Engineer: The target is a cupin domain from Peptoniphilaceae, and its surface mixes acidic side chains and lysines with small hydrophobic patches. How does a nanobody cover the greasy parts without burying charges that need water or a partner?

The target sequence is MKYSVKDTSAKAHNIYESDNQVVTHLNLKAGESIPSHNSDMSVVVVIYEGEIIFTEENKDYTIKAGDIITLKPNLSHSLKALEDSKLMVIKSDLK

The starting nanobody is QVQLVESGGGSVQAGGSLRLSCAASGYTDSLNLMGWFRQAPGKEREGVAALSRSNGRTYYADSVKGRFTVSLDNAKNTVYLQMNSLKPEDTALYYCAADLLFTTRRLSPSGYNYWGQGTQVTVSA

Modelled complex:
Amino acid sequence: MKYSVKDTSAKAHNIYESDNQVVTHLNLKAGESIPSHNSDMSVVVVIYEGEIIFTEENKDYTIKAGDIITLKPNLSHSLKALEDSKLMVIKSDLK
Amino acid sequence: QVQLVESGGGSVQAGGSLRLSCAASGYTDSLNLMGWFRQAPGKEREGVAALSRSNGRTYYADSVKGRFTVSLDNAKNTVYLQMNSLKPEDTALYYCAADLLFTTRRLSPSGYNYWGQGTQVTVSA
């Protein structure tokens, strides 16, 4: 099935939810951040517009369109937008 | 800093009602999952109810379906738990929880990064 990004005035919203997977769209303005947090699910971050600093366990990665980040469960991470940015965060229960 | 402050706990006789409130502050535009958990003495913390801000969906533990209702006032950044037809088994410390990003574990404590300090609910026979 096809799912689309909704009205993006909100910083984050779910595009897709199932029993074992969630896809969240993030719309970050330049200078905005998502503070350090973790997830007990596997995470894939796909940026498709803009540029962000992704931080995992004190390592910084600058990512832009064409880049992805993958995280194993329970690793702390944060995001900071260097410019207006749009990205997908996919969380999955992988066994 | 995300802060969650619960209120509305108390003592009530079986069959009664209480409404819990959880006021959220800090990064509230990023809090997309809000939930209620409880912990009775000698038991593990368990999920009670949750609400997704993105789509308005609500989730309930089987033990509270039809009796409890979770709701959100976006203007006040406050989530409520209306508890009706209370039973002695509902006696517990009730926690508000929130998460910045969505999770499939809507009623699991492991799905939530932020927690309140809890409010006590006591239901006497």
């Amino acid at each position: 099935m096809k799912y689309s990004v909704k009205d993006t005035s909100a910083k984050a919203h779910n595009i897709y939810e199932s029993d074992n997977q969630v896809v969240t769209h993030l719309n970050l303005k330049a200078g905005e951040s998502i503070p350090s947090h973790n997830s007990d699910m596997s995470v894939v971050v796909v940026i498709y517009e803009g540029e962000i600093i992704f931080t995992e366990e004190n390592k910084d990665y600058t990512i832009k369109a064409g880049d992805i980040i993958t995280l194993k469960p329970n690793l702390s991470h944060s995001l900071k937008a260097l410019e207006d940015s749009k990205l997908m965060v996919i969380k999955s229960d992988l066994k | 800093q995300v802060q969650l402050v619960e209120s509305g706990g108390g003592s009530v006789q079986a069959g009664g009602s209480l409404r819990l409130s959880c006021a959220a502050s800090g990064y509230t535009d990023s809090l997309n999952l809000m939930g209620w958990f409880r912990q009775a003495p000698g038991k593990e913390r368990e999920g009670v109810a949750a609400l997704s801000r993105s789509n308005g969906r609500t989730y309930y533990a089987d033990s509270v379906k039809g009796r409890f209702t979770v709701s959100l006032d976006n203007a006040k950044n406050t989530v409520y738990l209306q508890m009706n037809s209370l039973k002695p088994e509902d006696t517990a410390l009730y926690y508000c929880a929130a998460d910045l990003l969505f999770t499939t574990r809507r009623l699991s404590p492991s799905g939530y990064n932020y927690w309140g300090q809890g409010t006590q609910v006591t239901v006497s026979a």

Analyst: Every structure and outcome here is a computed prediction, with no binding assay behind it. Numbering runs sequentially along each chain, not by an antibody scheme. Mutations are always in the binder, and each variant is compared with the incumbent, the best design so far.

Engineer: What comes of Ser52Asn and Tyr59Glu in CDR2?

Analyst: The pair is predicted to be neutral, so the starting design stays. Both original residues only graze target Glu17. Asn52 still does, while Glu59 has no lasting contact, which suggests little is at stake here.

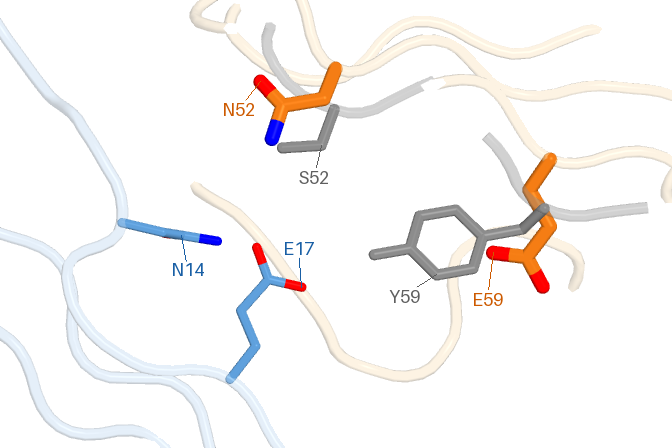
Ser52Asn and Tyr59Glu near target Asn14 and Glu17, with old side chains gray, new ones orange and target residues blue. These views use one predicted model apiece and draw its polar contacts as dashes; the description keeps to bonds found in a majority of the models.

Engineer: And Tyr59Ser, with Thr104Arg and Tyr114Glu in CDR3?

Analyst: That is predicted to be deleterious, and the complex cannot be modelled reliably. The incumbent's Thr104 hydrogen-bonds to the backbone of target Asp19 and nestles against Asn20, Gln21 and Met41. Arginine may be too long there, though either tyrosine replacement could contribute.

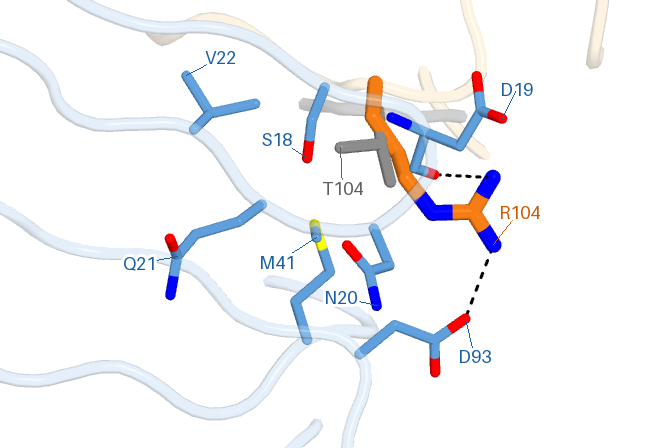
Thr104Arg beside target Asp19, Asn20, Gln21 and Met41.

Engineer: What about Thr104Val and Arg106Pro, both in CDR3?

Analyst: They are predicted to be neutral and are not kept. Valine, shaped like threonine, keeps the same neighbors without the hydrogen bond. Proline gives up the salt bridge to target Glu17. A gain could be masking a loss.

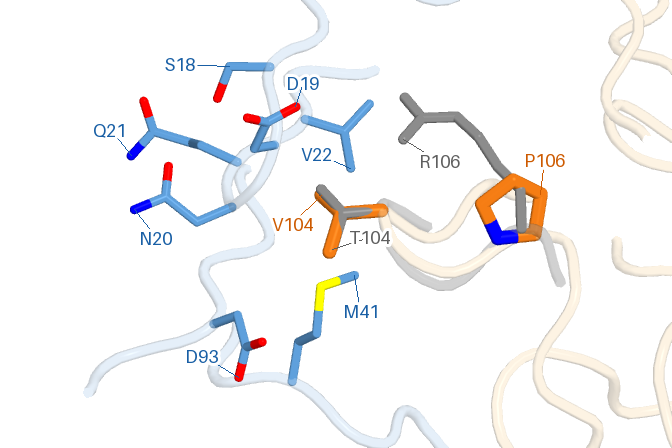
Thr104Val and Arg106Pro, with target Asp19, Gln21 and Met41.

Engineer: Suppose CDR3 takes Leu101Thr, Thr103Val and Thr104Glu.

Analyst: The prediction is deleterious, with no dependable binding geometry. Threonine would shorten Leu101, which rests on target Val89 and Lys91, and Glu104 would bring negative charge near target Asp19. Either could hurt, while Thr103 has only marginal contacts to lose.

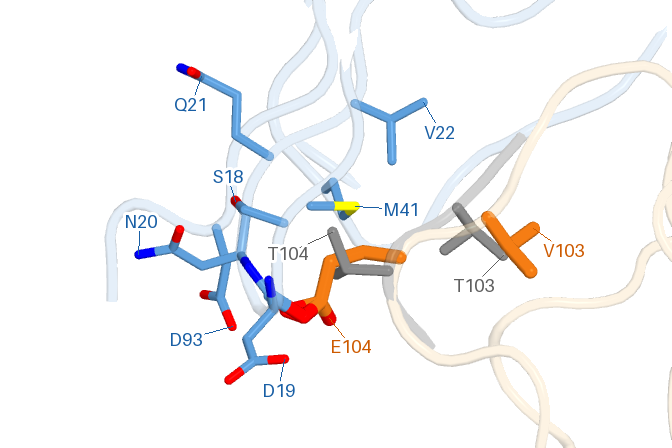
Thr104Glu and Thr103Val near target Asp19, Val22 and Met41.

Engineer: How do Leu100Phe, Arg106Ile and Asn113Leu fare in that loop?

Analyst: They too are predicted to be deleterious, leaving the placement uncertain. Leu100 lies against target Pro35 and His37, where a ring may not fit. The other mutations remove the side chains that bond to target Glu17 and the Asn38 backbone.

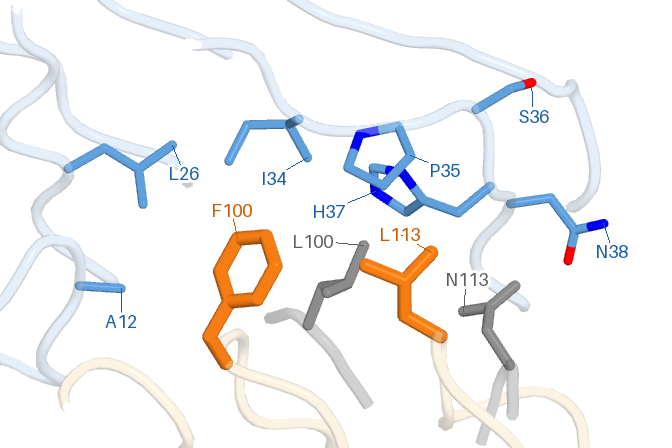
Leu100Phe and Asn113Leu by target Pro35, His37 and Asn38.

Engineer: And Tyr59Ser with Leu100Tyr and Leu101Thr?

Analyst: This variant is predicted to be deleterious, and no trustworthy complex emerges. Both leucines supply hydrophobic contact, so more polar replacements of different sizes plausibly spoil the fit.

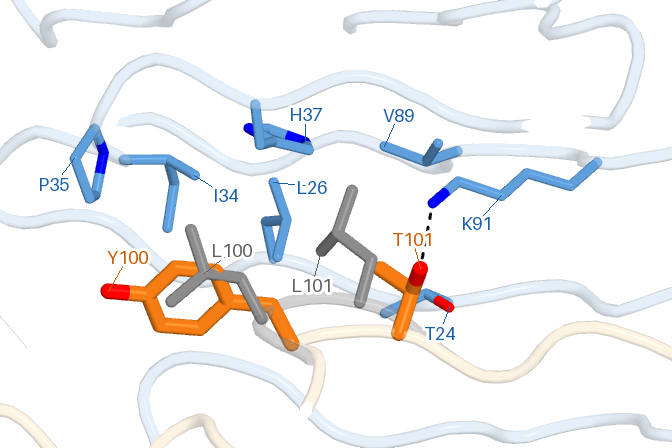
Leu101Thr and Leu100Tyr near target Pro35, His37, Val89 and Lys91.

Engineer: What about Asn32Phe in CDR1, Asn55Asp in CDR2 and Leu100Pro?

Analyst: Together they are predicted to be beneficial and become the incumbent. Phe32 settles onto target Ala12, which asparagine only brushed. Pro100 retains target Pro35 and His37 and may stiffen CDR3, while Asp55 loses the hydrogen bond to target Glu17. Binder Ser30 and Phe102 gain hydrogen bonds to the target's Ser33 backbone and Lys91, respectively. No single mutation can take the credit.

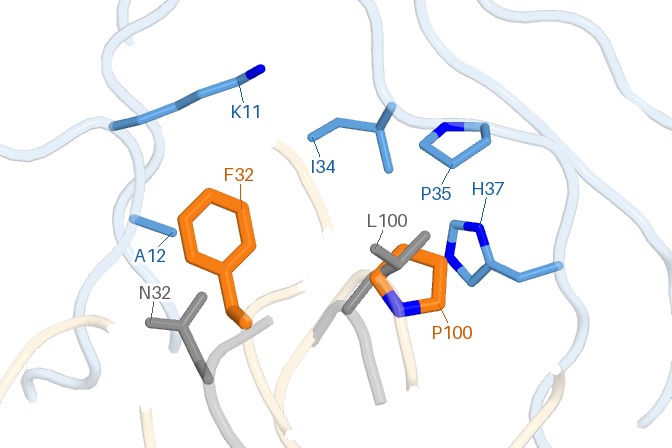
Leu100Pro and Asn32Phe with target Ala12, Pro35 and His37.

Engineer: What happens with Tyr27Ser in CDR1 and Tyr114Lys?

Analyst: The pair is predicted to be deleterious, with no credible docking. Tyr27 covers target Pro35, and Tyr114 now bonds to the backbone of target Ser36. Aromatic rings suit proline, so removing both may leave this patch bare.

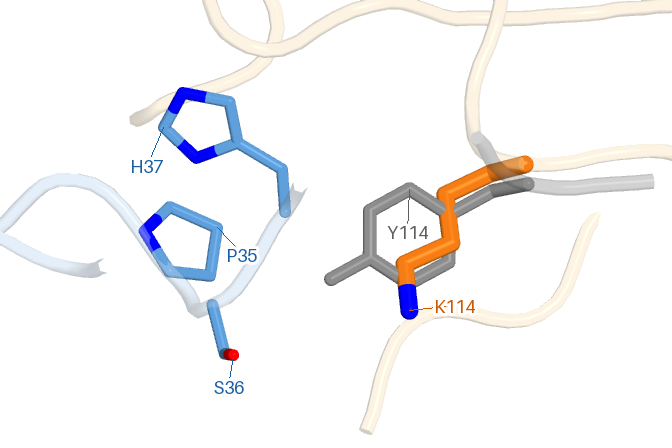
Tyr114Lys beside target Pro35, Ser36 and His37.

Engineer: And Phe32Tyr with Leu101Lys?

Analyst: A strongly deleterious result is predicted, and the binder's position is unresolved. Lysine would put positive charge where Leu101 meets target Leu26, Val89 and Lys91. That seems the likelier problem, though the added hydroxyl near target Ala12 may also matter.

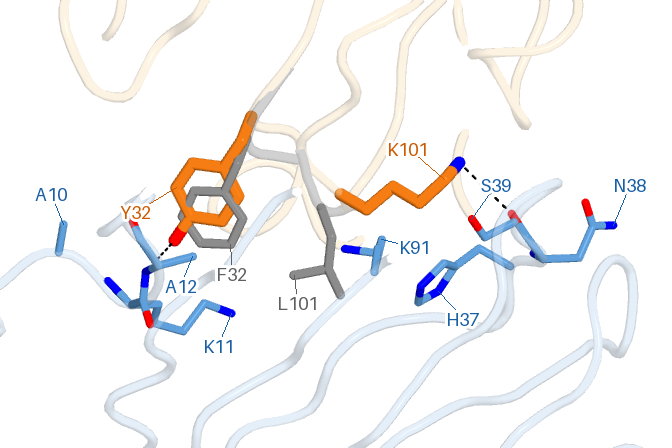
Leu101Lys and Phe32Tyr with target Ala12 and Lys91.

Engineer: What do Ser52Leu and Tyr114Phe do?

Analyst: They are predicted to be beneficial, and both carry forward. Phe114 trades the hydrogen bond to target Ser36 for ring contact with Pro35. Position 52 stays off the target, but binder Arg57 gains a salt bridge to target Glu17 and Pro100 reaches target Ile34, so part of the effect may be indirect.

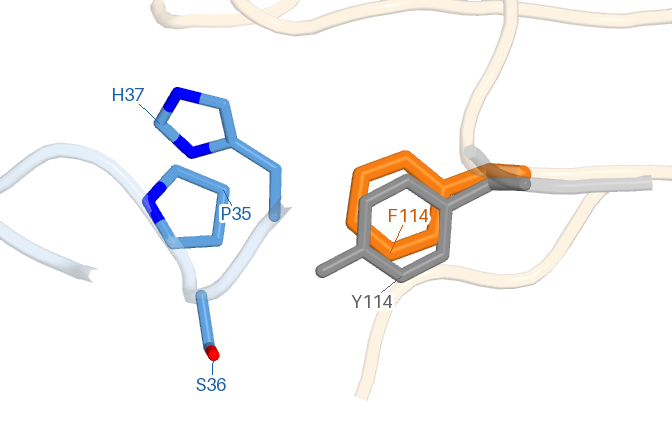
Tyr114Phe next to target Pro35, Ser36 and His37.

Engineer: How about Phe102Gly, Thr104Val and Pro109Val in CDR3?

Analyst: The set is predicted to be neutral, leaving the incumbent in place. Gly102 surrenders ring contacts with target Asn14, Glu17 and Val22, but its backbone bonds to Lys91. Val104 fills the target hollow between Asp19 and Met41 more fully than threonine. Neither residue at 109 engages the target.

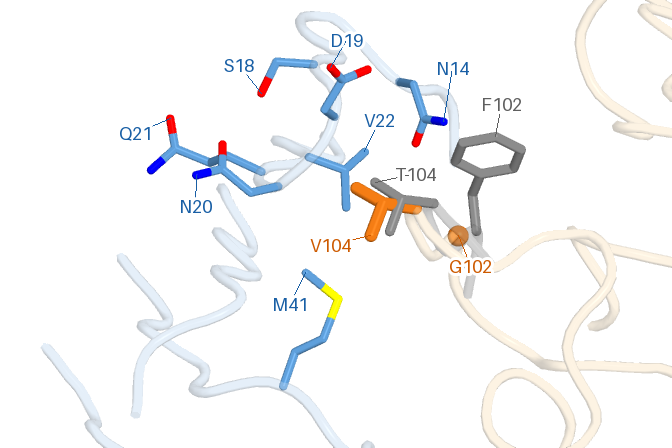
Thr104Val and Phe102Gly with target Asn14, Asp19, Val22 and Met41.

Engineer: And Phe102Gly and Thr104Val with Thr28Ala in CDR1 instead?

Analyst: This combination is predicted to be beneficial and takes over. Gly102 and Val104 behave much as before, while binder Phe32 spreads onto target His13 and Asn14, and Tyr27 onto target Ser33. Position 28 makes no stable contact, so the difference could come from loop shape, through either gaining Ala28 or retaining Pro109.

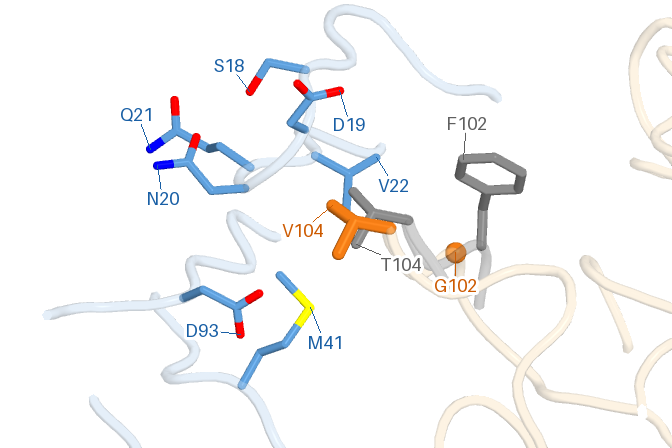
Thr104Val and Phe102Gly near target Asp19, Gln21 and Met41.

Engineer: What about Ser54Ala in CDR2 and Gly111Ser in CDR3?

Analyst: They are predicted to be strongly beneficial, giving a new incumbent. Ser54 leans on target His13, whereas alanine only skims target Ala10, and position 111 stays clear either way. The contacts do not explain the gain.

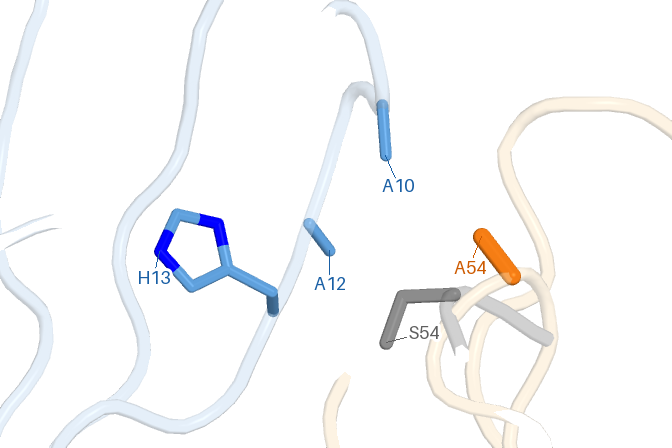
Ser54Ala near target Ala10, Ala12 and His13.

Engineer: Consider Ser30Ile in CDR1, with Asp99Trp and Val104Lys in CDR3.

Analyst: That is predicted to be strongly deleterious. Ile30 touches target Lys11 and Ile34 but loses the Ser33 backbone bond, and Lys104 abandons target Met41. Trp99 adds contacts around target His37, yet binder Pro100 leaves target Pro35 and Ser110 releases target Asp40. The added bulk appears to displace useful interactions.

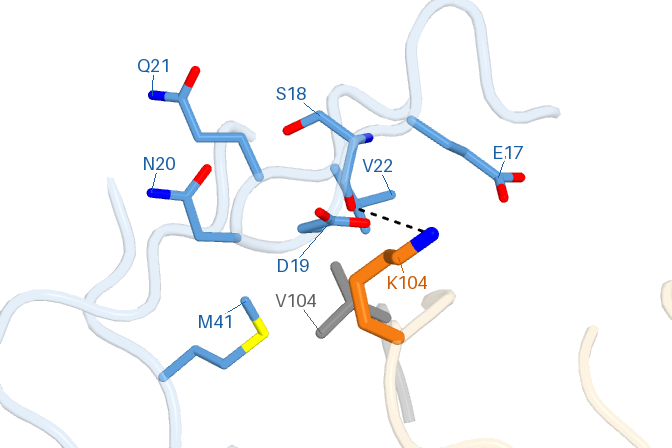
Val104Lys beside target Ser18, Asp19, Val22 and Met41.

Engineer: What if Phe32Asn and Val104Thr restore those starting residues?

Analyst: The reversion is predicted to be deleterious. Asn32 keeps target Ala12 but loses His13, Asn14 and Thr24. Thr104 regains its bond to the backbone of target Asp19 while losing valine's broad contact. Nonpolar coverage seems more valuable at one or both positions.

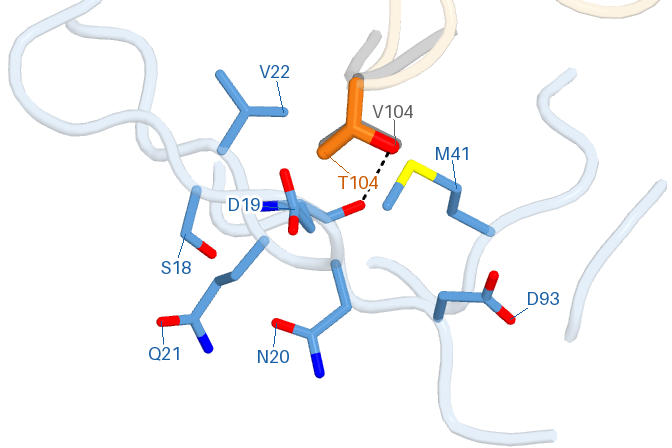
Val104Thr among target Asp19, Gln21, Val22 and Met41.

Engineer: And Tyr27Leu and Phe32Trp, with Arg105Lys in CDR3?

Analyst: Their predicted effect is strongly deleterious. Leu27 loses target Ser33, and Trp32 shifts toward target Lys11, away from His13, Asn14 and Thr24. Lys105 fails to reproduce arginine's salt bridges with target Asp40 and Asp93, perhaps because it lacks the broad guanidinium group. Similar chemistry does not guarantee similar geometry.

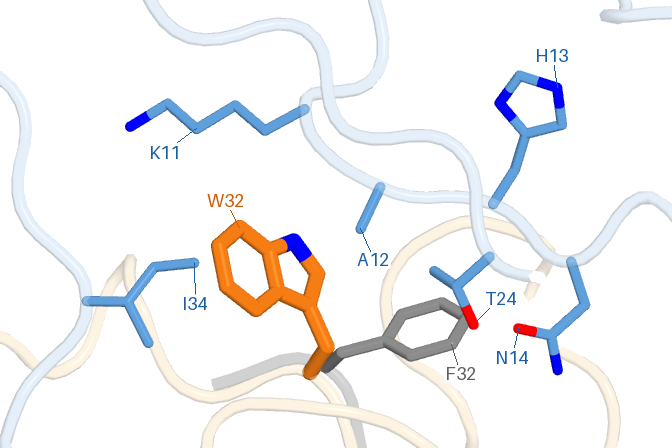
Phe32Trp with target Lys11, Ala12, His13, Asn14 and Thr24.

Engineer: How do Ser30His and Val104Tyr compare?

Analyst: They are predicted to be strongly deleterious. His30 keeps the backbone bond to target Ser33, and Tyr104 bonds to target Asp19 and Asp93. However, position 104 loses target Gln21 and Val22, and binder Asp29 loses its salt bridge to target Lys11. The new hydrogen bonds apparently cannot compensate.

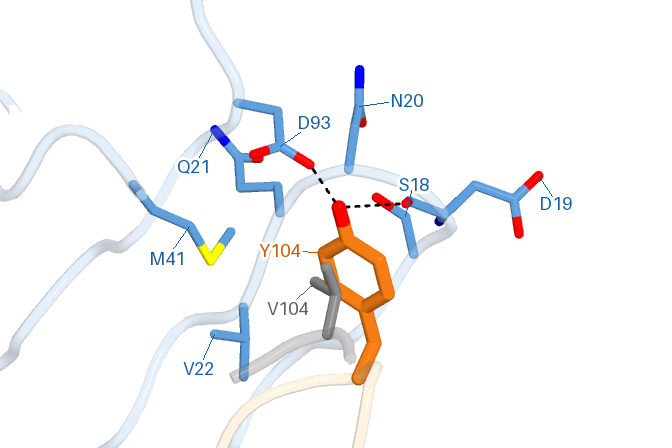
Val104Tyr near target Asp19, Asn20, Met41 and Asp93.

Engineer: What about Asp29Gln in CDR1 with Arg106Tyr?

Analyst: Strongly deleterious is the prediction here too. Gln29 removes a like-charge clash with target Glu32 but forfeits the Lys11 salt bridge. Tyr106 replaces the salt bridge to target Glu17 with hydrogen bonds to Asn14 and Glu17. Charge pairing probably matters at one or both sites.

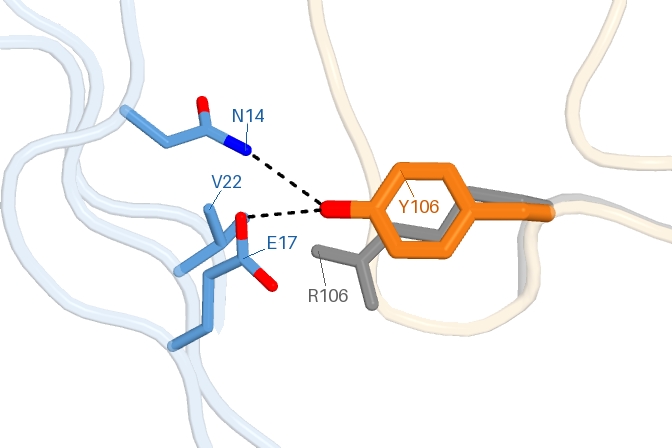
Arg106Tyr beside target Asn14, Glu17 and Val22.

Engineer: And Asp55Asn, Arg106Pro and Phe114Tyr?

Analyst: This variant is predicted to be strongly deleterious. Asn55 relieves repulsion with target Glu17, but Pro106 drops its salt bridge there, and Tyr114 exchanges target Pro35 for the Ser36 backbone. Arg106Pro also appears in an earlier neutral variant, so its cost may depend on context.

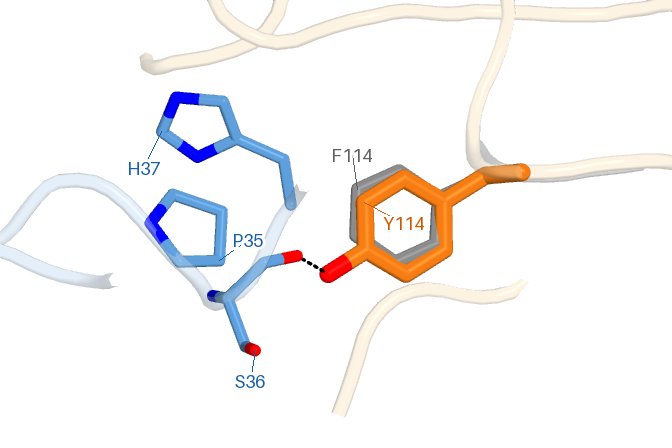
Phe114Tyr by target Pro35, Ser36 and His37.

Engineer: Which design comes out best overall?

Analyst: The incumbent that gains Ser54Ala and Gly111Ser. It also carries Thr28Ala, Asn32Phe, Ser52Leu, Asn55Asp, Leu100Pro, Phe102Gly, Thr104Val and Tyr114Phe. It is predicted to be far better than the start, with a confidently modelled interface.

Its sequence is QVQLVESGGGSVQAGGSLRLSCAASGYADSLFLMGWFRQAPGKEREGVAALLRADGRTYYADSVKGRFTVSLDNAKNTVYLQMNSLKPEDTALYYCAADPLGTVRRLSPSSYNFWGQGTQVTVSA

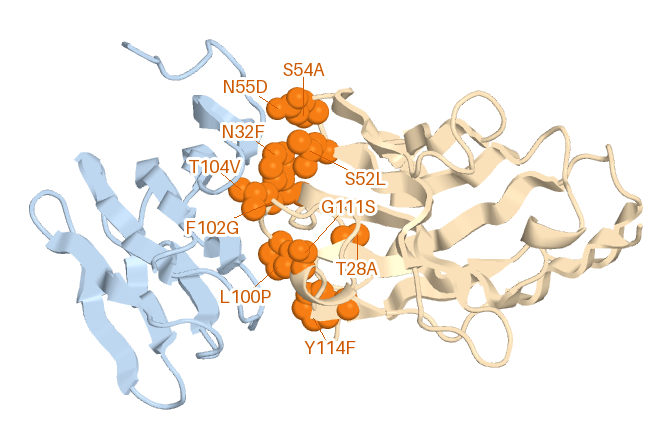
The final complex, with the target pale blue, the binder pale orange and side chains that differ from the start as orange spheres.

Engineer: So what does this target want from a binder?

Analyst: The predictions favor closely fitted nonpolar side chains. Binder Tyr27, Pro100 and Phe114 surround target Pro35, Phe32 covers target Ala12 to Asn14, Leu101 meets target Leu26 and Val89, and Val104 fits beside target Val22 and Met41. Gly102 goes with a backbone bond to target Lys91.

They also favor paired charges: binder Arg105 with target Asp40 and Asp93, Arg57 and Arg106 with target Glu17, and Asp29 with target Lys11. Binder Ser30, Ser110 and Asn113 add hydrogen bonds. Ala54 and Ser111 are worth keeping together, although their role is unexplained.

They disfavor bulk at binder positions 30, 99 and 104, aromatic rings at 100, polar residues at 101, and giving up salt bridges or nonpolar coverage for extra hydrogen bonds. Because the mutations come in groups, each single-position preference remains an inference.